The target was a bacterial addiction module toxin of the HicA family.

Target sequence: MSGYTREVKAILLRHGCRMIRQGRGDHEIWESPVNGERFTVDGDIRSRHTANGTLKDAGLPKAF

Starting antibody Fv, with heavy (HC) and light (LC) chains each numbered sequentially: VH: EVQLVQSGAEVKKPGESLKISCKGSGYSFTDNNIGWVRQMPGKGLEWMGMIFLDFDVARYSPSFQGQVTISADKSITTAYLQWSSLKASDTAMYYCARQLFVPEEGDEQPWGQGTLVTVSS VL: DIVMTQTPLSSPVTLGQPASISCRSSQSFDFPLDAFRFSWLQQRPGQPPRLLIYKVSSRASGVPDRFSGSGAGTDFTLKISRVEAEDVGVYYCMQSLRGPFTFGGGTKVEIK

Here is the predicted structure of the unmutated complex.
Amino acid sequence: MSGYTREVKAILLRHGCRMIRQGRGDHEIWESPVNGERFTVDGDIRSRHTANGTLKDAGLPKAF
Amino acid sequence: EVQLVQSGAEVKKPGESLKISCKGSGYSFTDNNIGWVRQMPGKGLEWMGMIFLDFDVARYSPSFQGQVTISADKSITTAYLQWSSLKASDTAMYYCARQLFVPEEGDEQPWGQGTLVTVSS
Amino acid sequence: DIVMTQTPLSSPVTLGQPASISCRSSQSFDFPLDAFRFSWLQQRPGQPPRLLIYKVSSRASGVPDRFSGSGAGTDFTLKISRVEAEDVGVYYCMQSLRGPFTFGGGTKVEIK
């Protein structure tokens, strides 16, 4: 099974979230219009827990 | 070819309920976000809210929160806008539109033809 | 809420002459993907709005090349190089950067 990164980013983009800058390492900083918050997206999301955690940070329901 | 087809014009009295529809067709595999826009007679456009069909979640402009209900039937890609008790000030043209946040070349973002709602005694 | 301010409110134009419409946002579009969140709509008399320009400068399908969009930060411009009779209508800028999404007040283009 490939990682979750592509699908997580697709969901984030569909809901209007966007990357605003590169963070440390391979992390990206994103912003969500849902909750107005900025949050970190790992460059390589390998677990369901991290994938759903990222969606939660964006103010979105679990998808995994 | 992507189309949005809205239900027909409505003439209602204050206090009546109403549910209007917006049916999408021609979509293949992309997720649908359907927004609703009000245009009062002679006025500009006002975003009311949208529904995200992937999670069946509606988001509302604060001005319309609690005033209308946005819902959908995903099995037929149809979105709805609903009032429990219409007011004369609800008289307007209502549009639905497919709203994409990251459109790619070839993505269509059609608007429906509009549904005129007239609320008068 | 992000306020989108359009000027002029009305643009009477001689047929075949250019028109220019400005839209100023109360919030700056600073990041690479923010451009996706700015668009222009056209509403011809008696018709629904239609997408004209997306991503600041990309023409939607079927939009003639006399329409062009540009801008960055808080300032955006729609230009019509040679106005034709079919271009009569009201033009709206729209932001989807932050909810609630908002439109400019509209600019009416008409033939004088």
């Amino acid at each position: 099974m490939s990682g979750y990164t592509r699908e997580v980013k697709a969901i984030l983009l569909r809901h209007g979230c966007r990357m605003i800058r590169q963070g440390r390492g391979d992390h990206e900083i994103w912003e969500s219009p849902v909750n107005g918050e900025r949050f970190t997206v790992d460059g390589d999301i390998r677990s369901r827990h991290t994938a759903n955690g990222t969606l939660k940070d964006a103010g979105l329901p679990k998808a995994f | 070819e992507v189309q949005l087809v809205q239900s027909g014009a409505e003439v209602k009295k204050p206090g009546e309920s109403l549910k209007i529809s917006c049916k999408g067709s021609g979509y293949s595999f992309t997720d649908n976000n359907i927004g609703w826009v009000r245009q009062m007679p002679g006025k500009g456009l006002e975003w009311m809210g949208m529904i995200f069909l992937d999670f069946d979640v509606a988001r509302y402009s604060p001005s319309f929160q609690g005033q209308v209900t946005i819902s959908a039937d995903k099995s037929i890609t149809t979105a709805y806008l609903q009032w429990s008790s219409l007011k004369a000030s609800d008289t307007a043209m209502y549009y639905c539109a497919r709203q994409l946040f990251v459109p790619e070349e070839g993505d269509e973002q059609p608007w429906g033809q509009g549904t005129l709602v007239t609320v008068s005694s | 809420d992000i306020v989108m301010t359009q000027t002029p409110l009305s643009s009477p134009v001689t047929l075949g002459q250019p028109a220019s419409i400005s839209c100023r946002s109360s919030q700056s579009f600073d990041f690479p993907l923010d451009a996706f969140r700015f668009s222009w709509l056209q509403q011809r008399p008696g018709q629904p709005p239609r997408l004209l320009i997306y991503k600041v400068s990309s023409r939607a399908s079927g939009v003639p090349d006399r329409f062009s969009g540009s801008g960055a930060g808080t300032d955006f411009t729609l230009k019509i190089s040679r106005v034709e009779a079919e271009d009569v209508g009201v033009y709206y800028c729209m932001q989807s950067l932050r909810g609630p999404f908002t439109f400019g007040g509209g600019t009416k283009v008409e033939i004088k």

All structures and binding outcomes described here were computed, not measured.

## Round 1: LC position 33

LC leucine 33, in CDR-L1, was mutated to aspartate. The leucine had only grazed target Leu13 and Met19. The mutation strengthened predicted binding, and this variant replaced the starting design as the reference. The aspartate made no persistent target contact, so direct contacts did not explain the gain.

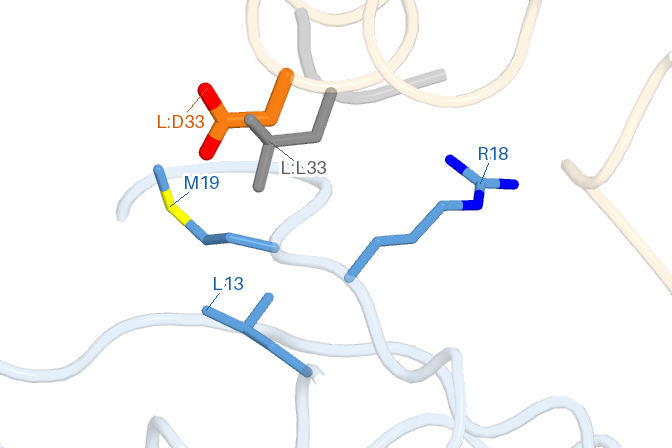
LC leucine 33 (gray) to aspartate (orange), with target Leu13, Arg18 and Met19 in blue. Dashes in these pictures mark polar contacts in a single prediction; the discussion ignores those that don't recur across predictions.

## Round 2: HC position 55

HC phenylalanine 55, which lay in CDR-H2 against target Ile11, His15, Pro61 and Ala63, was mutated to tyrosine. Afterwards, predicted affinity was about the same, and the reference was kept. In a shifted pose, the tyrosine hydrogen-bonded to target His15 and touched Leu60 and Pro61, while HC Asn33 lost its bond to the target Arg14 backbone. Gains and losses probably offset each other.

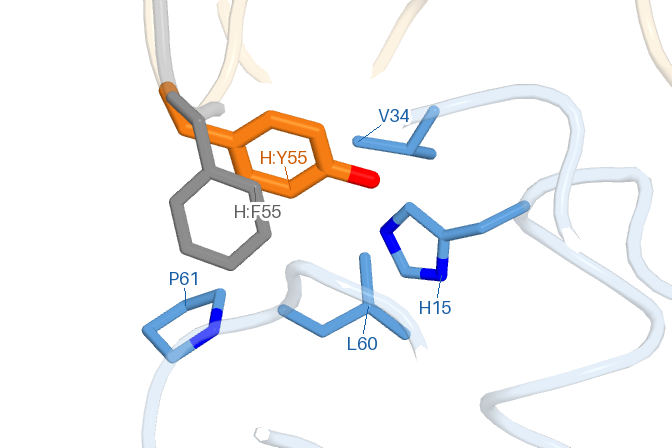
HC phenylalanine 55 to tyrosine, overlaid in the new pose, with target His15, Val34, Leu60 and Pro61.

## Round 3: HC position 56

HC aspartate 56, a CDR-H2 residue with no lasting target contact, was mutated to asparagine. Modelled target engagement was comparable to that of the reference, which was retained. The asparagine also stayed clear of the target, suggesting that this charge mattered little.

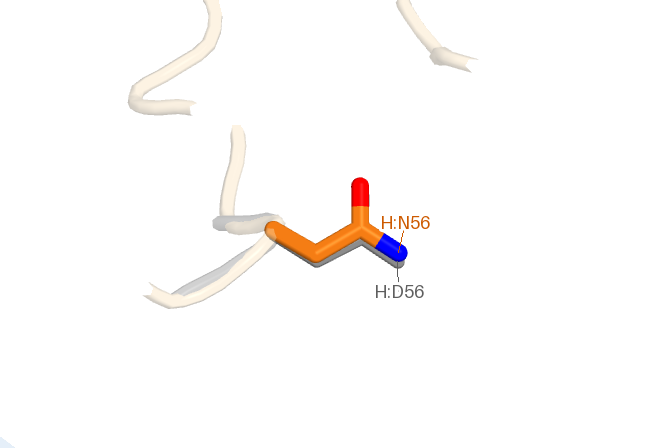
HC aspartate 56 to asparagine, with no target residue near enough to be drawn.

## Round 4: HC position 59

HC arginine 59, in CDR-H2, was mutated to histidine. The arginine had rested against target Val34. The mutation weakened predicted binding and was not kept. Histidine still touched Val34, but HC Asp54 lost its packing against target Arg14 while other contacts formed. These mixed changes gave no clear reason for the decline.

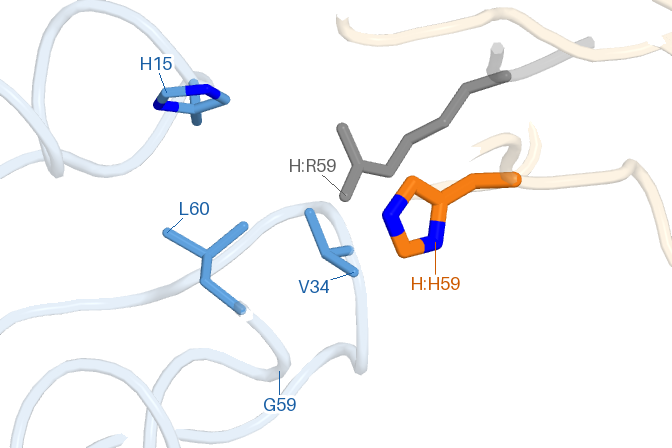
HC arginine 59 to histidine, with target His15, Val34, Gly59 and Leu60.

## Round 5: HC position 59

HC arginine 59, beside target Val34 in the reference, was next mutated to glutamine. After this change, predicted affinity was far lower, and the reference stood. The binder adopted a different pose, with the glutamine hydrogen-bonded to the backbone of target Leu13. A polar amide may have been a poor substitute for the arginine's hydrocarbon stem next to the valine.

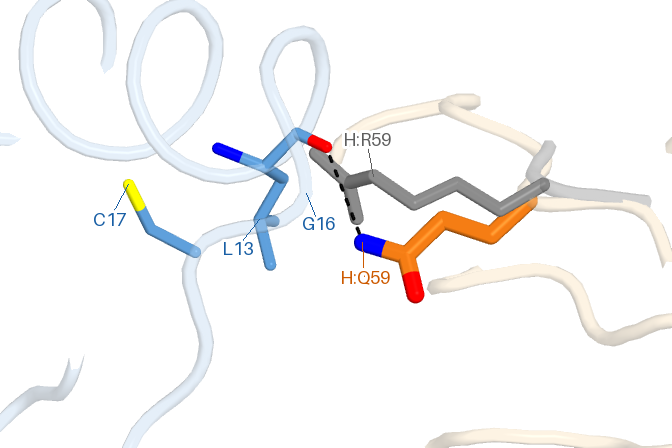
HC arginine 59 to glutamine, overlaid in the new pose, with target Leu13, Gly16 and Cys17.

## Round 6: LC position 37

LC arginine 37, in CDR-L1, was mutated to tyrosine. The arginine had lain against target Gly16 and hydrogen-bonded to the backbone of Gly16 and Cys17. Modelled engagement was greatly reduced relative to the reference, and the mutation was dropped. The variant could not be placed reliably on the target. Tyrosine probably could not replace a flexible side chain able to donate hydrogen bonds to neighbouring backbone carbonyls at once.

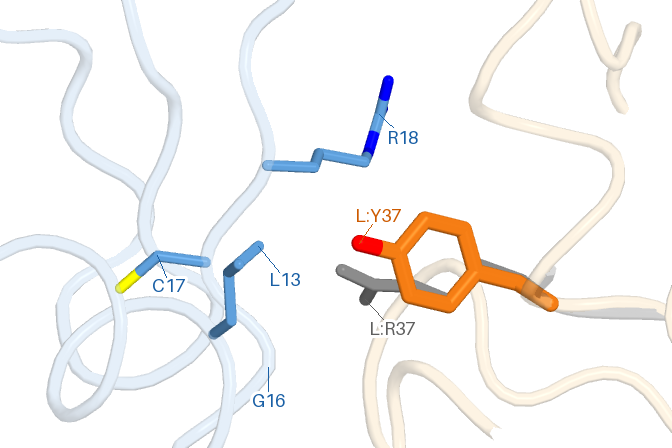
LC arginine 37 to tyrosine, overlaid on the reference pose, with target Leu13, Gly16, Cys17 and Arg18.

## Round 7: LC position 34

LC aspartate 34, which formed a salt bridge from CDR-L1 to target Arg18, was mutated to glutamine. This greatly weakened predicted binding and was not carried forward. The pose shifted, the glutamine hydrogen-bonded to target Glu31 instead, and LC Arg37 lost its bond to the target Cys17 backbone. Removing the charge, lengthening the side chain, or both may have unsettled the loop.

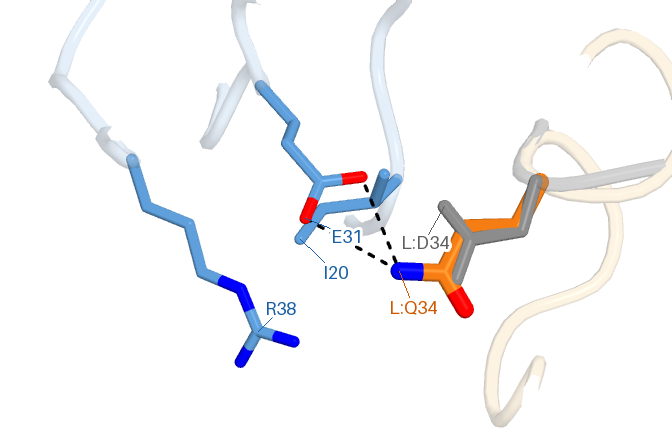
LC aspartate 34 to glutamine, overlaid in the new pose, with target Ile20, Glu31 and Arg38.

## Round 8: LC position 98

LC arginine 98, in CDR-L3, was mutated to aspartate. The arginine had formed a salt bridge with target Glu31 while sitting near the positive charge of target Arg18. After the charge reversal, predicted affinity was essentially the same, and the reference was unchanged. The aspartate paired with Arg18 but lay near the negative Glu31. Either charge apparently met both attraction and repulsion here.

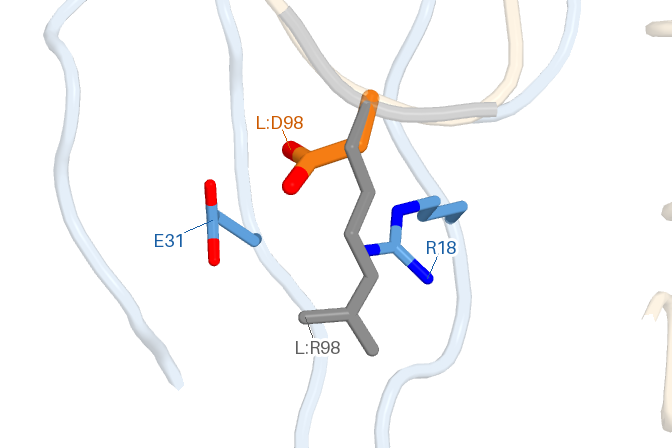
LC arginine 98 to aspartate, overlaid in the new pose, with target Arg18 and Glu31.

## Round 9: HC position 54

HC aspartate 54, in CDR-H2, was mutated to tyrosine. The aspartate had fitted against the target helix, forming a salt bridge with Arg14 and a hydrogen bond with His15. Computed engagement fell far below that of the reference, which was kept. The tyrosine only brushed target Glu7, Ile11, His15 and Ala63. Its bulky, neutral ring seemed unable to reproduce the close polar contacts of a short carboxylate.

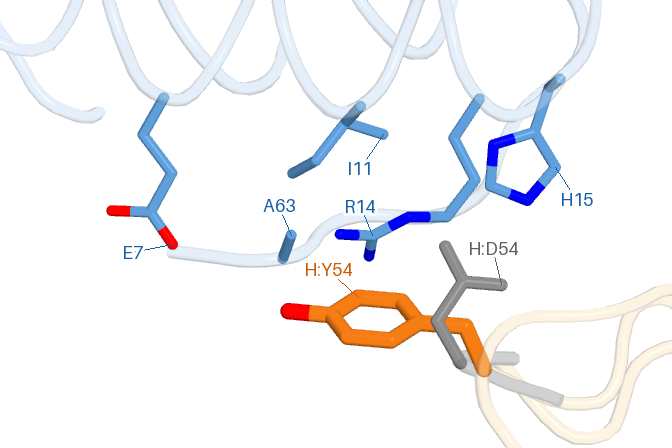
HC aspartate 54 to tyrosine, with target Glu7, Ile11, Arg14, His15 and Ala63.

## Round 10: HC position 59

HC arginine 59, still in contact with target Val34, was mutated to isoleucine. The mutation strengthened predicted binding, and the variant became the reference. Isoleucine covered both Pro33 and Val34 of the target, and this nonpolar loop patch probably suited an aliphatic side chain better than arginine, histidine or glutamine. Elsewhere, HC Val57 reached target Pro61, LC Asp33 met target Leu13, and LC Arg37 bonded to the Leu13 backbone. The gain came even though HC Asp54 lost its salt bridge to target Arg14.

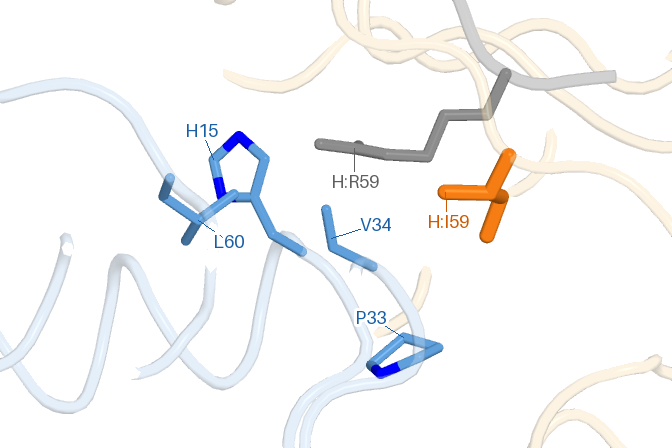
HC arginine 59 to isoleucine, with target His15, Pro33, Val34 and Leu60.

## Round 11: LC position 34

LC aspartate 34, the salt-bridge partner of target Arg18, was mutated to glutamate. With this mutation, predicted affinity was far lower, so aspartate was retained. Glutamate preserved the salt bridge, but packing was lost between HC Asp54 and target His15, and between HC Phe55 and target Ile11. Because glutamate and glutamine are both a methylene longer than aspartate, the position appeared to need a short side chain, with charge alone insufficient.

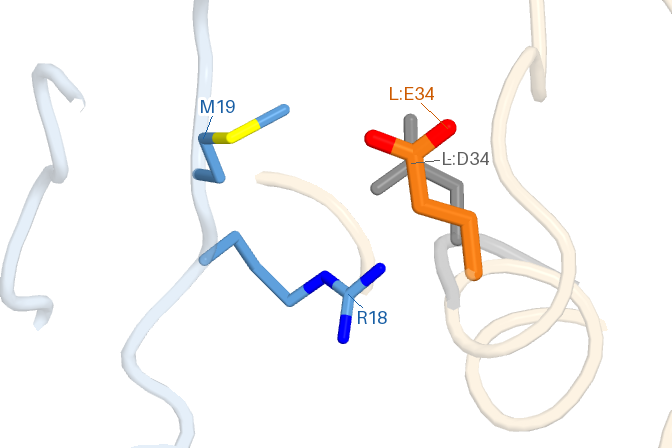
LC aspartate 34 to glutamate, with target Arg18 and Met19.

## Round 12: HC position 59

HC isoleucine 59, which touched target Pro33 and Val34, was mutated to leucine. Modelled engagement was comparable to that of the reference, and isoleucine stayed. Leucine made the same contacts, suggesting that aliphatic character mattered more here than where the side chain branched.

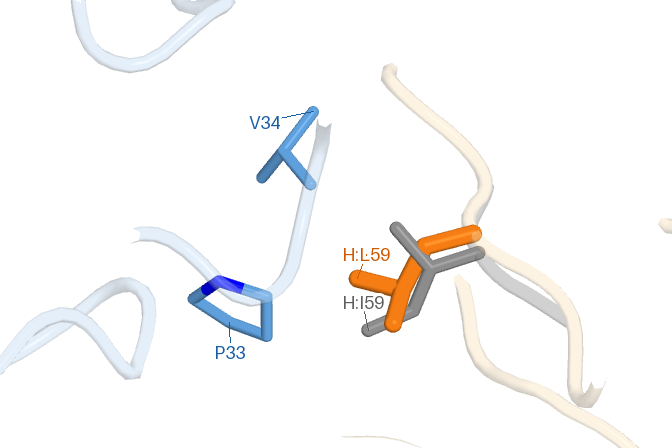
HC isoleucine 59 to leucine, with target Pro33 and Val34.

## Round 13: HC position 52

HC phenylalanine 52, in CDR-H2, was mutated to serine. Its ring had leaned on target His15. The mutation sharply weakened predicted binding and was discarded. Serine hydrogen-bonded to His15, but HC Asp54 lost both its bond and its packing with that residue. The new polar contact probably could not compensate for the missing ring and the disrupted contacts nearby.

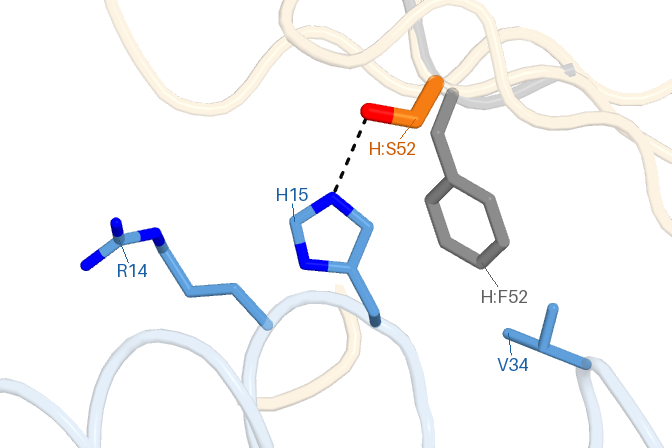
HC phenylalanine 52 to serine, with target Arg14, His15 and Val34.

## Round 14: LC position 97

LC leucine 97, in CDR-L3, was mutated to glutamine. The leucine had lain against target Arg18 and hydrogen-bonded to it through its own backbone. After the mutation, expected affinity was much lower, and the reference stood. No dependable pose emerged. Since glutamine offers the same backbone groups, the loss probably arose from the side chain, where leucine's nonpolar surface may have held Arg18 in place.

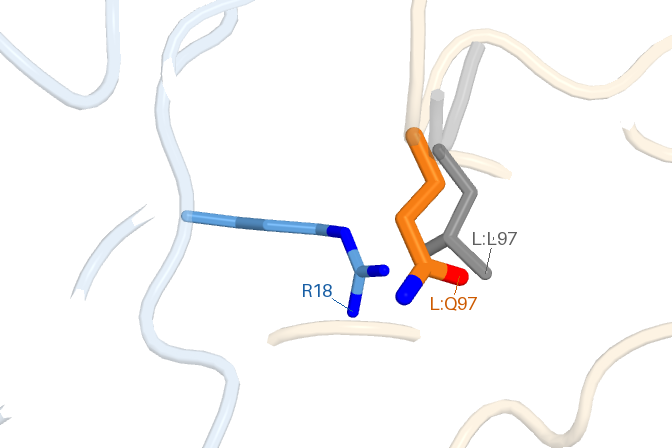
LC leucine 97 to glutamine, overlaid on the reference pose, with target Arg18.

## Round 15: HC position 101

HC phenylalanine 101, in CDR-H3, was mutated to serine. The ring had covered target Arg14, His15 and Gly16, where the helix ended. Predicted engagement was greatly reduced relative to the reference, and the mutation was not kept. Serine made no stable contact, the pose shifted, and hydrogen bonds from LC Arg37 to target Gly16 and between LC Leu97 and target Arg18 disappeared. The ring therefore seemed to help seat both chains.

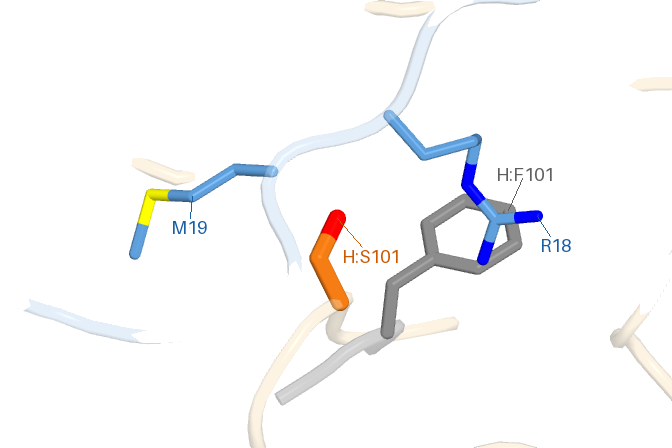
HC phenylalanine 101 to serine, overlaid in the new pose, with target Arg18 and Met19.

## Round 16: HC position 101

HC phenylalanine 101, spanning target Arg14 to Gly16, was then mutated to tyrosine. This greatly weakened predicted binding, and phenylalanine was retained. The variant's placement was too uncertain to assign contacts. One possibility was that the site had neither room nor a polar partner for the added hydroxyl.

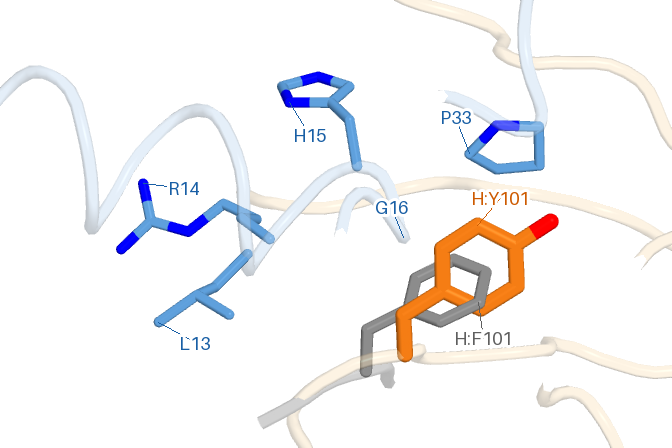
HC phenylalanine 101 to tyrosine, with target Leu13, Arg14, His15, Gly16 and Pro33.

## Round 17: HC position 52

HC phenylalanine 52, set against target His15, was mutated to aspartate. Afterwards, computed affinity was far lower, and the reference was unchanged. The complex could not be modelled with confidence. Together with the serine result, this suggested that small polar residues could not replace a large nonpolar surface beside His15.

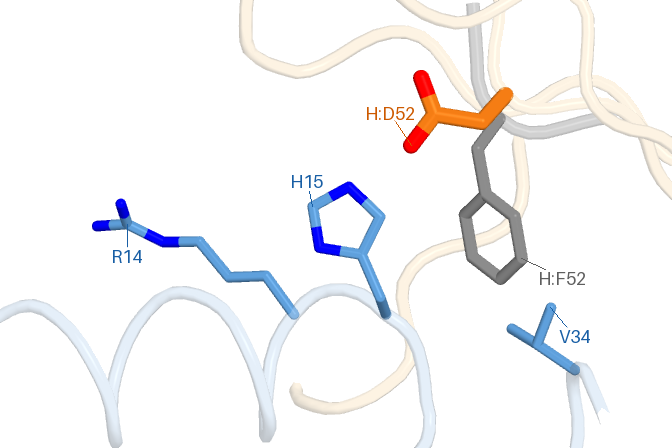
HC phenylalanine 52 to aspartate, overlaid on the reference pose, with target Arg14, His15 and Val34.

## Round 18: HC position 55

HC phenylalanine 55 was mutated to isoleucine. In the reference, its ring contacted target Ile11, His15, Leu60 and Pro61. Modelled engagement improved, and the mutation was carried forward. Isoleucine sat against target Val34 and Pro61, while HC Phe52 gained contact with Val34 and HC Val57 lost contact with Pro61. The smaller, branched side chain may have fitted these nonpolar loops better than either phenylalanine or tyrosine.

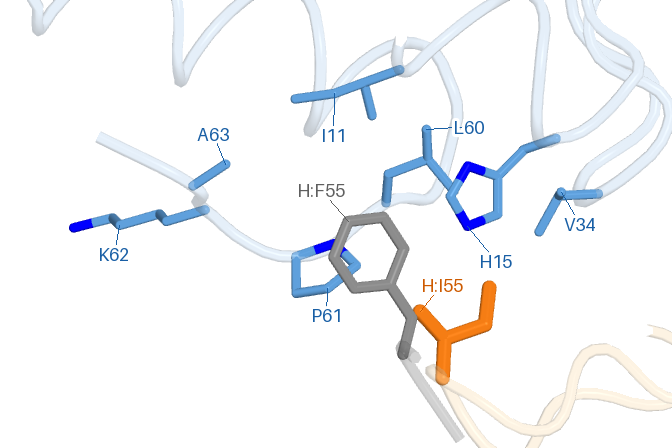
HC phenylalanine 55 to isoleucine, with target residues including Ile11, His15, Val34, Leu60 and Pro61.

## Final design and target preferences

The best design combined LC leucine 33 to aspartate, HC arginine 59 to isoleucine and HC phenylalanine 55 to isoleucine. Its predicted binding was far better than that of the starting design, and its interface was modelled with confidence.

Final sequence: VH: EVQLVQSGAEVKKPGESLKISCKGSGYSFTDNNIGWVRQMPGKGLEWMGMIFLDIDVAIYSPSFQGQVTISADKSITTAYLQWSSLKASDTAMYYCARQLFVPEEGDEQPWGQGTLVTVSS VL: DIVMTQTPLSSPVTLGQPASISCRSSQSFDFPDDAFRFSWLQQRPGQPPRLLIYKVSSRASGVPDRFSGSGAGTDFTLKISRVEAEDVGVYYCMQSLRGPFTFGGGTKVEIK

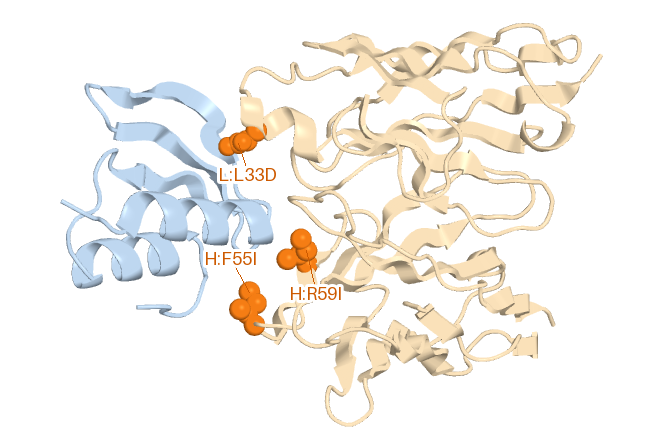
The final complex, with the target in pale blue, the binder in pale orange and side chains that differ from the start as orange spheres.

At the end of the target helix, around Arg14, His15 and Gly16, the predictions favored phenylalanine at HC 52 and HC 101, with a short aspartate at HC 54 bonding to His15. They also favored arginine at LC 37, which hydrogen-bonded to the target backbone at Leu13, Gly16 and Cys17. The target's nonpolar loop residues Pro33, Val34 and Pro61 were best matched by aliphatic side chains: isoleucine at HC 55, and isoleucine or leucine at HC 59.

Near target Arg18, the predictions favored leucine at LC 97 and aspartate at LC 34, although the latter's salt bridge was not among the final model's contacts. Aspartate was preferred to leucine at LC 33 for no clear structural reason. LC 98 tolerated either charge, and HC 56 tolerated losing its own.

The predictions disfavored small polar residues at HC 52 and HC 101, glutamine at LC 97, histidine or glutamine at HC 59, and tyrosine at HC 54 or LC 37. Even conservative additions, a hydroxyl at HC 101 or a methylene at LC 34, carried large predicted costs.